# Designing a minibinder against a mycobacterial universal stress protein

The target is a universal stress protein from Mycobacterium.

Target sequence: MSAYQTLVVGTDGSPTSLRAVQRAAEIAAESNARLIIATGHSSSSSAEHKSSAILREASDRARAAGAKNVEQQSIRGSPAHALVDLAHQVKADLLVVGRVGLDPIIGRLASVPGNVSRRAQTDVLIVNTTASTS

Starting binder sequence: SDEALDQLRRIAAEVFGRPIPVRFVAAGDEIKFTLDKRPGESRRERYEALAELLERMSDVLVVN

Every structure and binding outcome here is computed by a predictive model, not measured.

## The binder's second strand and its surroundings

Would F24R, D36E and V62G hurt how the starting binder sticks to the target?

Prediction: No, they should help. The model cannot place the starting binder with confidence, but it does place this mutant. Binder E36 grazes target Q121, G62 in a loop grazes target R99, and R24 has no lasting partner. Such faint contacts do not explain the gain. This mutant becomes the baseline, the best design so far, on which further changes are made.

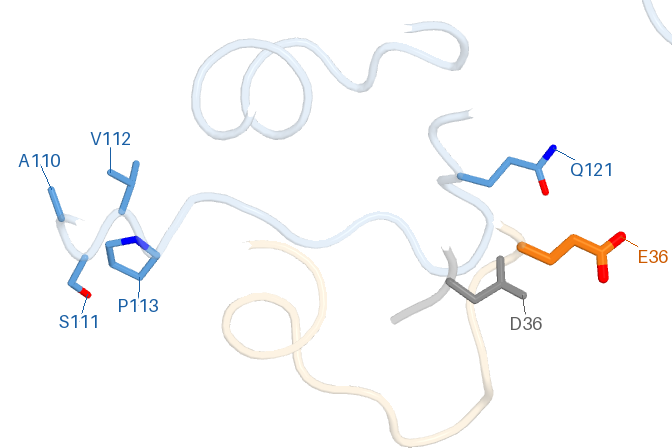
D36E beside target V112, P113 and Q121, with the old side chain gray, the new one orange and target residues blue. These views use one predicted model apiece and draw its polar contacts as dashes; the description keeps to bonds found in a majority of the models.

How do D29S, L35F and E55L affect affinity?

Prediction: No discernible effect. On the binder's second strand, S29 keeps the backbone hydrogen bond to target N128 and adds bonding to T129, while F35 rests against target V124. In the second helix, L55 settles against target A80 and I105. However, the salt bridge from binder K32 to target D123 disappears, so gains and losses may cancel. The baseline stays.

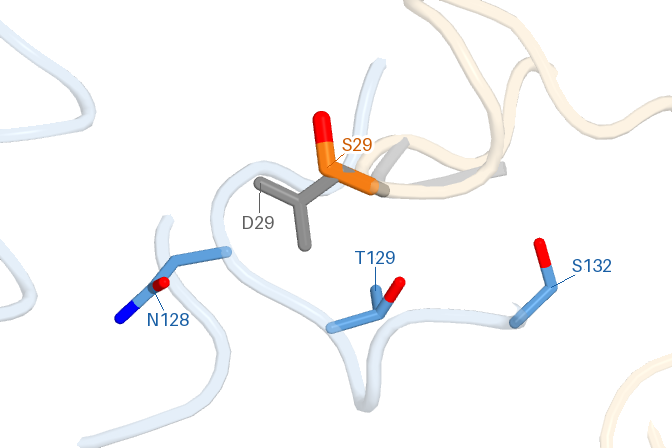
D29S near target N128, T129 and S132.

Is the effect of E30K, F33Y, E36P and L50P positive, negative or null?

Prediction: Strongly negative, with no reliable placement left. In the baseline, binder E30 forms a salt bridge with target R23, F33 lies against target V124 and I126, and L50 meets target V84. Lysine reverses the charge facing R23, tyrosine brings a hydroxyl to a greasy patch, and prolines disrupt strands and helices. Any of these could be responsible, and none is kept.

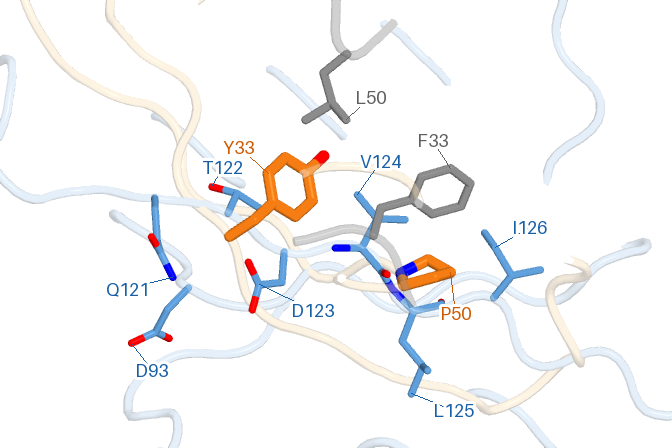
F33Y and L50P overlaid on the earlier pose, near target T122, V124 and I126.

Before E30Y, E36T and E55L go on the order sheet, do they hurt binding?

Prediction: No, they are essentially neutral. The binder shifts, and Y30 gives up the salt bridge but lies against target R23, V124 and I126. Binder T36 only brushes target S132, and L55 meets target A80. An aromatic surface may make up for the lost charge pair. The baseline is unchanged.

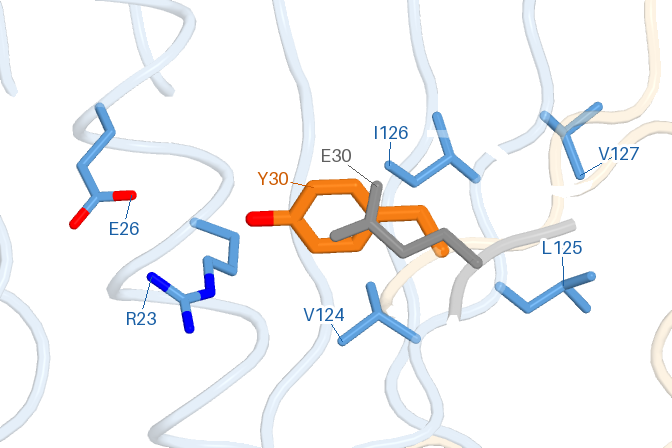
E30Y near target R23, V124 and I126.

## The second helix and the residues leading into it

What is the expected binding outcome of T34N, R43H and R44T?

Prediction: Probably unchanged binding. Binder H43 keeps the arginine's contacts with target H88 and V116 and adds a hydrogen bond to H88, but binder Y47 loses its bond to the backbone of target H81. Positions 34 and 44 have little contact before or after. The exchange looks even, and the baseline stands.

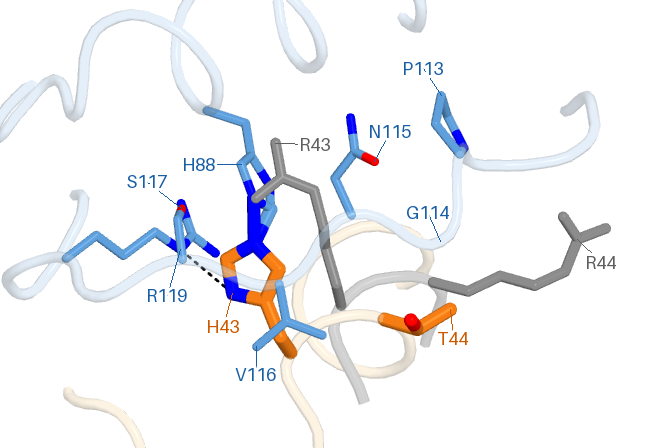
R43H and R44T near target H88 and V116.

Would K32L, K37L, Y47F and L50I weaken the binder's hold?

Prediction: No, they should strengthen it. The binder shifts, and L32 trades its predecessor's bonds to target Y4 and D123 for contact with L125. Binder F47, lacking the hydroxyl that could bond to target H81, sits against target V84, A87, H88 and T122. Binder I50 moves from target V84 to T122 and V124, while L37 has no steady partner. Better nonpolar packing plausibly outweighs the lost polar bonds. All four changes enter the baseline.

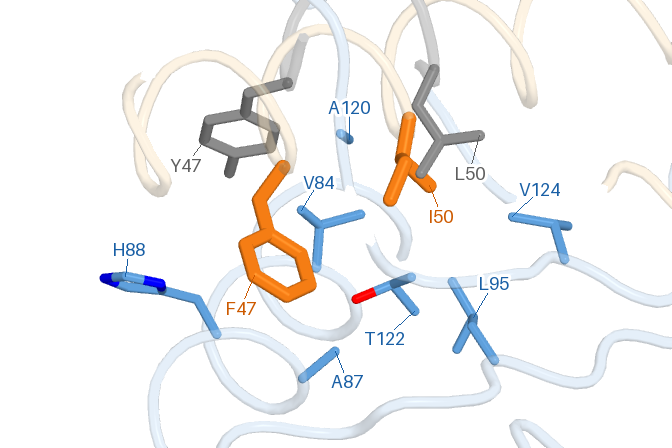
Y47F and L50I among target V84, A87, H88, T122 and V124.

What do E41D, R43F and A51E do to affinity?

Prediction: Affinity drops sharply, and the model can no longer settle on a complex. Binder E41 and R43 have only glancing contacts in the baseline, with target R118 and H88, whereas A51 sits against target V84. Forcing a larger, charged side chain against that valine is a likely problem, though it is not tested alone. The mutant is set aside.

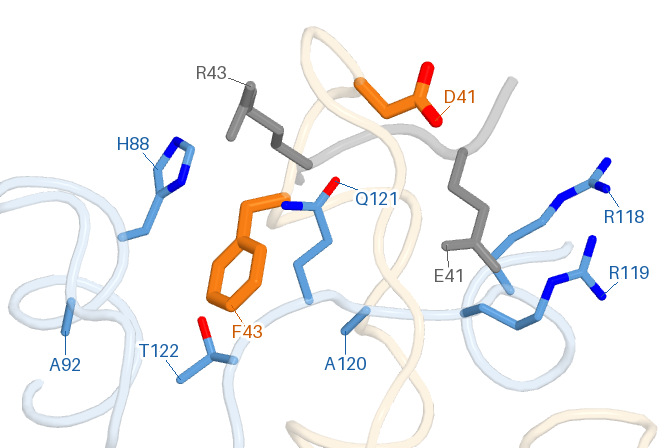
R43F and E41D overlaid on the earlier pose, near target H88, R118 and R119.

## Around target T122 and V84

Is L35I positive, negative or null for affinity?

Prediction: Positive. Binder L35 leans on target T122 and makes a hydrogen bond to D123. With isoleucine the pose shifts, position 35 pairs backbone to backbone with T122, and binder E55 gains a hydrogen bond to target H81. Isoleucine branches close to the backbone and favors strand geometry, which may help the two strands align. This single change earns the credit and joins the baseline.

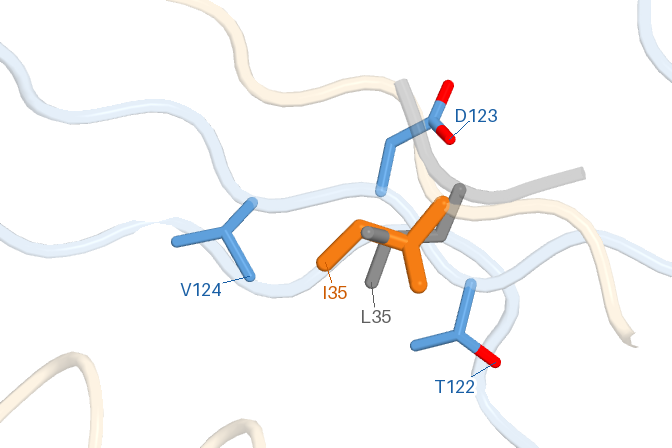
L35I beside target T122, D123 and V124, with the old binder overlaid on the new pose.

If we order E36F, L54M and E55K, does binding suffer?

Prediction: Yes, it suffers. Binder F36 touches target Q121 as glutamate does, and position 54 moves from target A80 to V97. Binder K55 loses the hydrogen bond to target H81. Binder R46 also loses its bond to target T122, and F47 leaves target A87 and T122 for D85, suggesting a less well seated helix. The baseline holds.

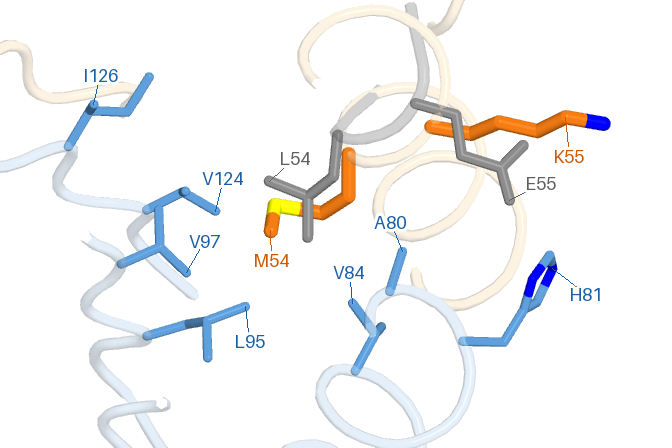
L54M and E55K near target A80, H81 and V97.

What outcome should we expect from I50L?

Prediction: Probably diminished binding. Binder I50 spans target V84, T122 and V124, but leucine reaches only V84, and the bond from binder R46 to target T122 goes too. The two side chains are isomers, so shape is the likely cause: isoleucine seems better at bridging the target's helix and strand. I50 stays.

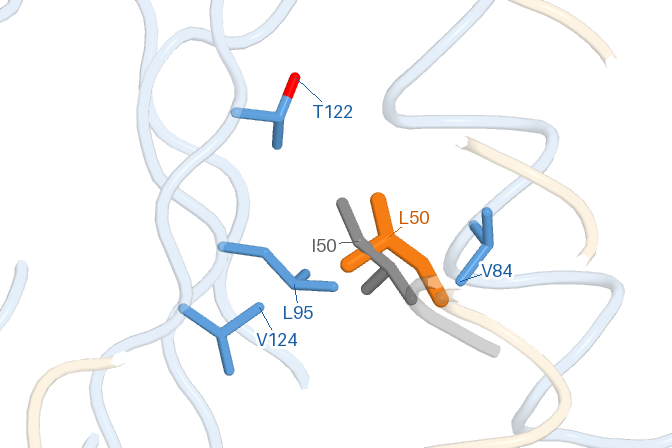
I50L among target V84, L95, T122 and V124.

Would I35H, E36W and M57F hurt the interaction?

Prediction: Yes, they should hurt. Binder F57 extends its contact from target I126 to R99 and I105, but the pose shifts. Binder H35 loses the backbone pairing with target T122, W36 loses touch with target Q121, and L37 unpairs from target A120. Loosening this end of the strand probably costs more than the new ring gains. These changes are dropped.

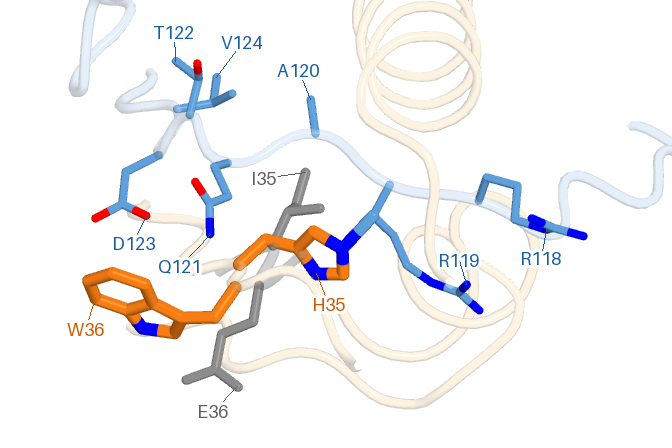
I35H and E36W along target A120, Q121, T122 and D123.

How does affinity respond to G28K, T34E and A51V?

Prediction: It decreases. Binder K28 skims target T129, and position 34 moves from target R118 and Q121 to D123, putting two acids together. Binder V51 keeps target V84 but swaps H81 for L109, and F47 loses target A87 and T122 as the pose shifts. Charge repulsion or extra bulk under the helix could be at fault. The baseline remains.

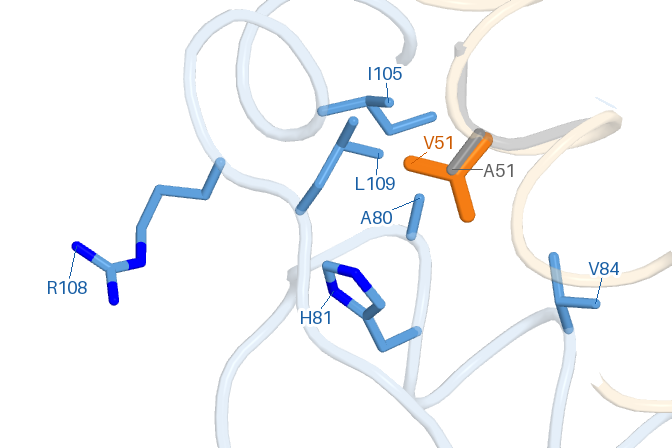
A51V near target H81, V84 and L109, with the old binder overlaid on the new pose.

## The binder's termini and strand contacts

Are R43D, M57L and V63L together positive, negative or null?

Prediction: Positive. Binder D43 exchanges contact with target H88 for a salt bridge to K91. In the binder's tail, where V63 has no steady partner, L63 nestles against target V97, R99 and I126, and N64 pairs with the backbone of target G98. Binder L57 has a lighter touch on target I126 than methionine. The anchored tail and the charge pair may both contribute, and all three changes are carried forward.

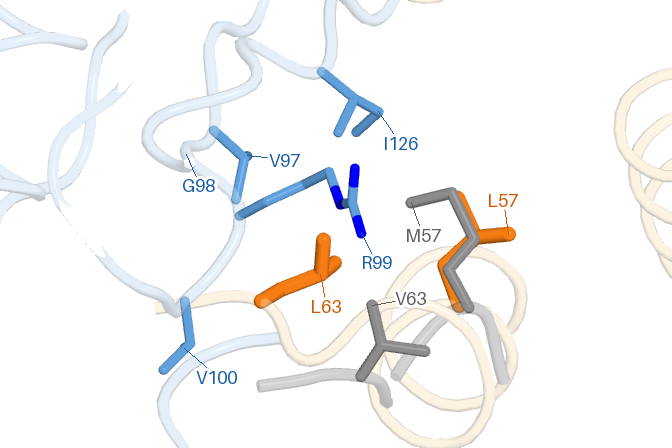
V63L and M57L near target V97, R99 and I126, with the old binder overlaid on the new pose.

Before we order A4L, L37A and E48R, will they harm binding?

Prediction: No, they help. Binder L4, in the first helix, just brushes target R99, and position 48 has no steady contact either way. Binder A37 keeps both the packing and the backbone bond with target A120, so leucine's bulk seems unnecessary. Nearby, binder E36 moves from target Q121 to S117 and R119. These small rearrangements do not clearly explain the gain. The mutant becomes the baseline.

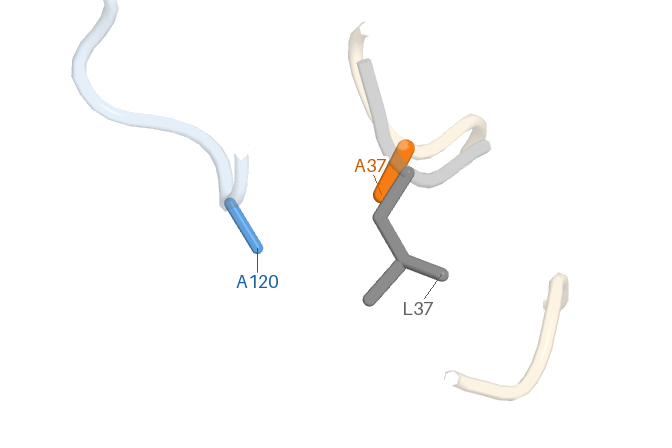
L37A beside target A120.

What is the likely result of E55D, L61F and L63M?

Prediction: Probably unchanged binding. Binder D55 retains the hydrogen bond to target H81. Binder F61 adds target I126 to its contact with R99, while M63 gives up both and keeps target V97. One tail residue seems to cover what the other abandons. The baseline is retained.

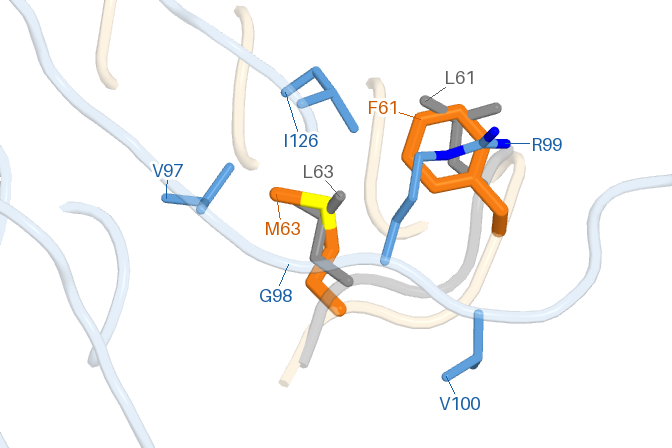
L61F and L63M near target V97, R99 and I126.

Would R23E, R24E and I35D hurt how the binder sticks?

Prediction: Yes, badly. Binder positions 23 and 24, on the first strand, have almost no target contact before or after. Binder D35 loses the backbone pairing with target T122 and bonds to D123 instead, while E36 loses its hydrogen bond to target S117. Aspartate is a poor strand former and here sits near another acid, making it the leading suspect, though the two charge reversals could also matter. The mutant is discarded.

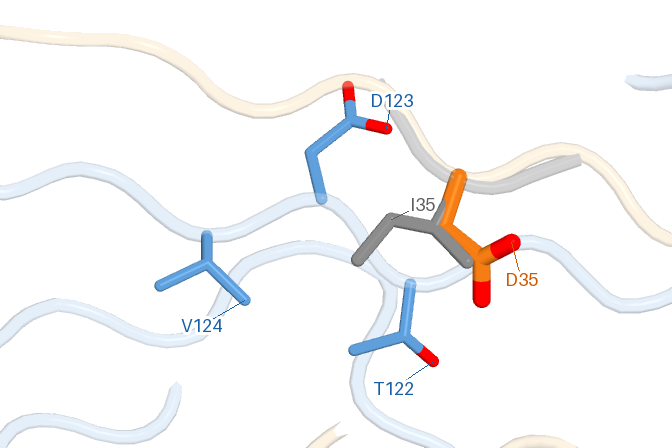
I35D beside target T122, D123 and V124.

## What this target wants

The best design is the baseline reached with A4L, L37A and E48R. It has a confidently modelled interface and is predicted to bind far better than the start.

Final binder sequence: SDELLDQLRRIAAEVFGRPIPVRRVAAGDEILFTIEARPGESDRERFRAIAELLERLSDVLGLN

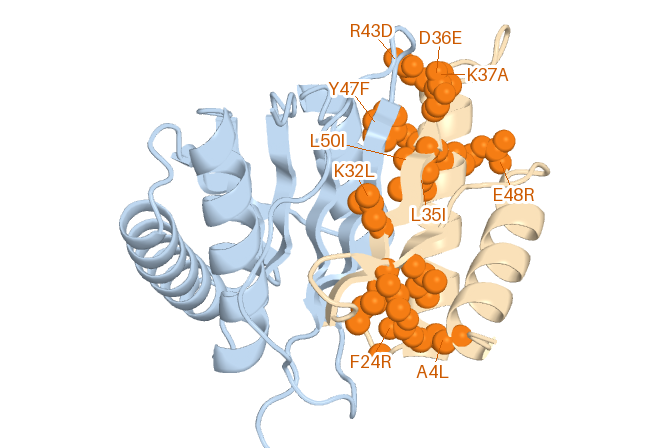
The whole final complex, with the target pale blue, the binder pale orange and side chains that differ from the start as orange spheres.

The predictions favor a binder strand running along the target's own, with binder I31, F33, I35 and A37 pairing with the backbones of target I126, V124, T122 and A120. They favor nonpolar side chains at binder positions 32 and 33, and isoleucine at 35.

On the binder's helix, they favor F47, I50, a small A51 and L54 around target V84, with isoleucine preferred to leucine at 50. In the tail, nonpolar residues at 61 and 63 cover target V97, R99 and I126. Around these patches, binder E30 pairs with target R23, R46 bonds to target T122, and an acid at 55 bonds to target H81.

The predictions argue against prolines in the binder's strand or helix, histidine or aspartate at 35, larger residues at 51, and lysine at 30 or 55, although each of these appears only alongside other changes.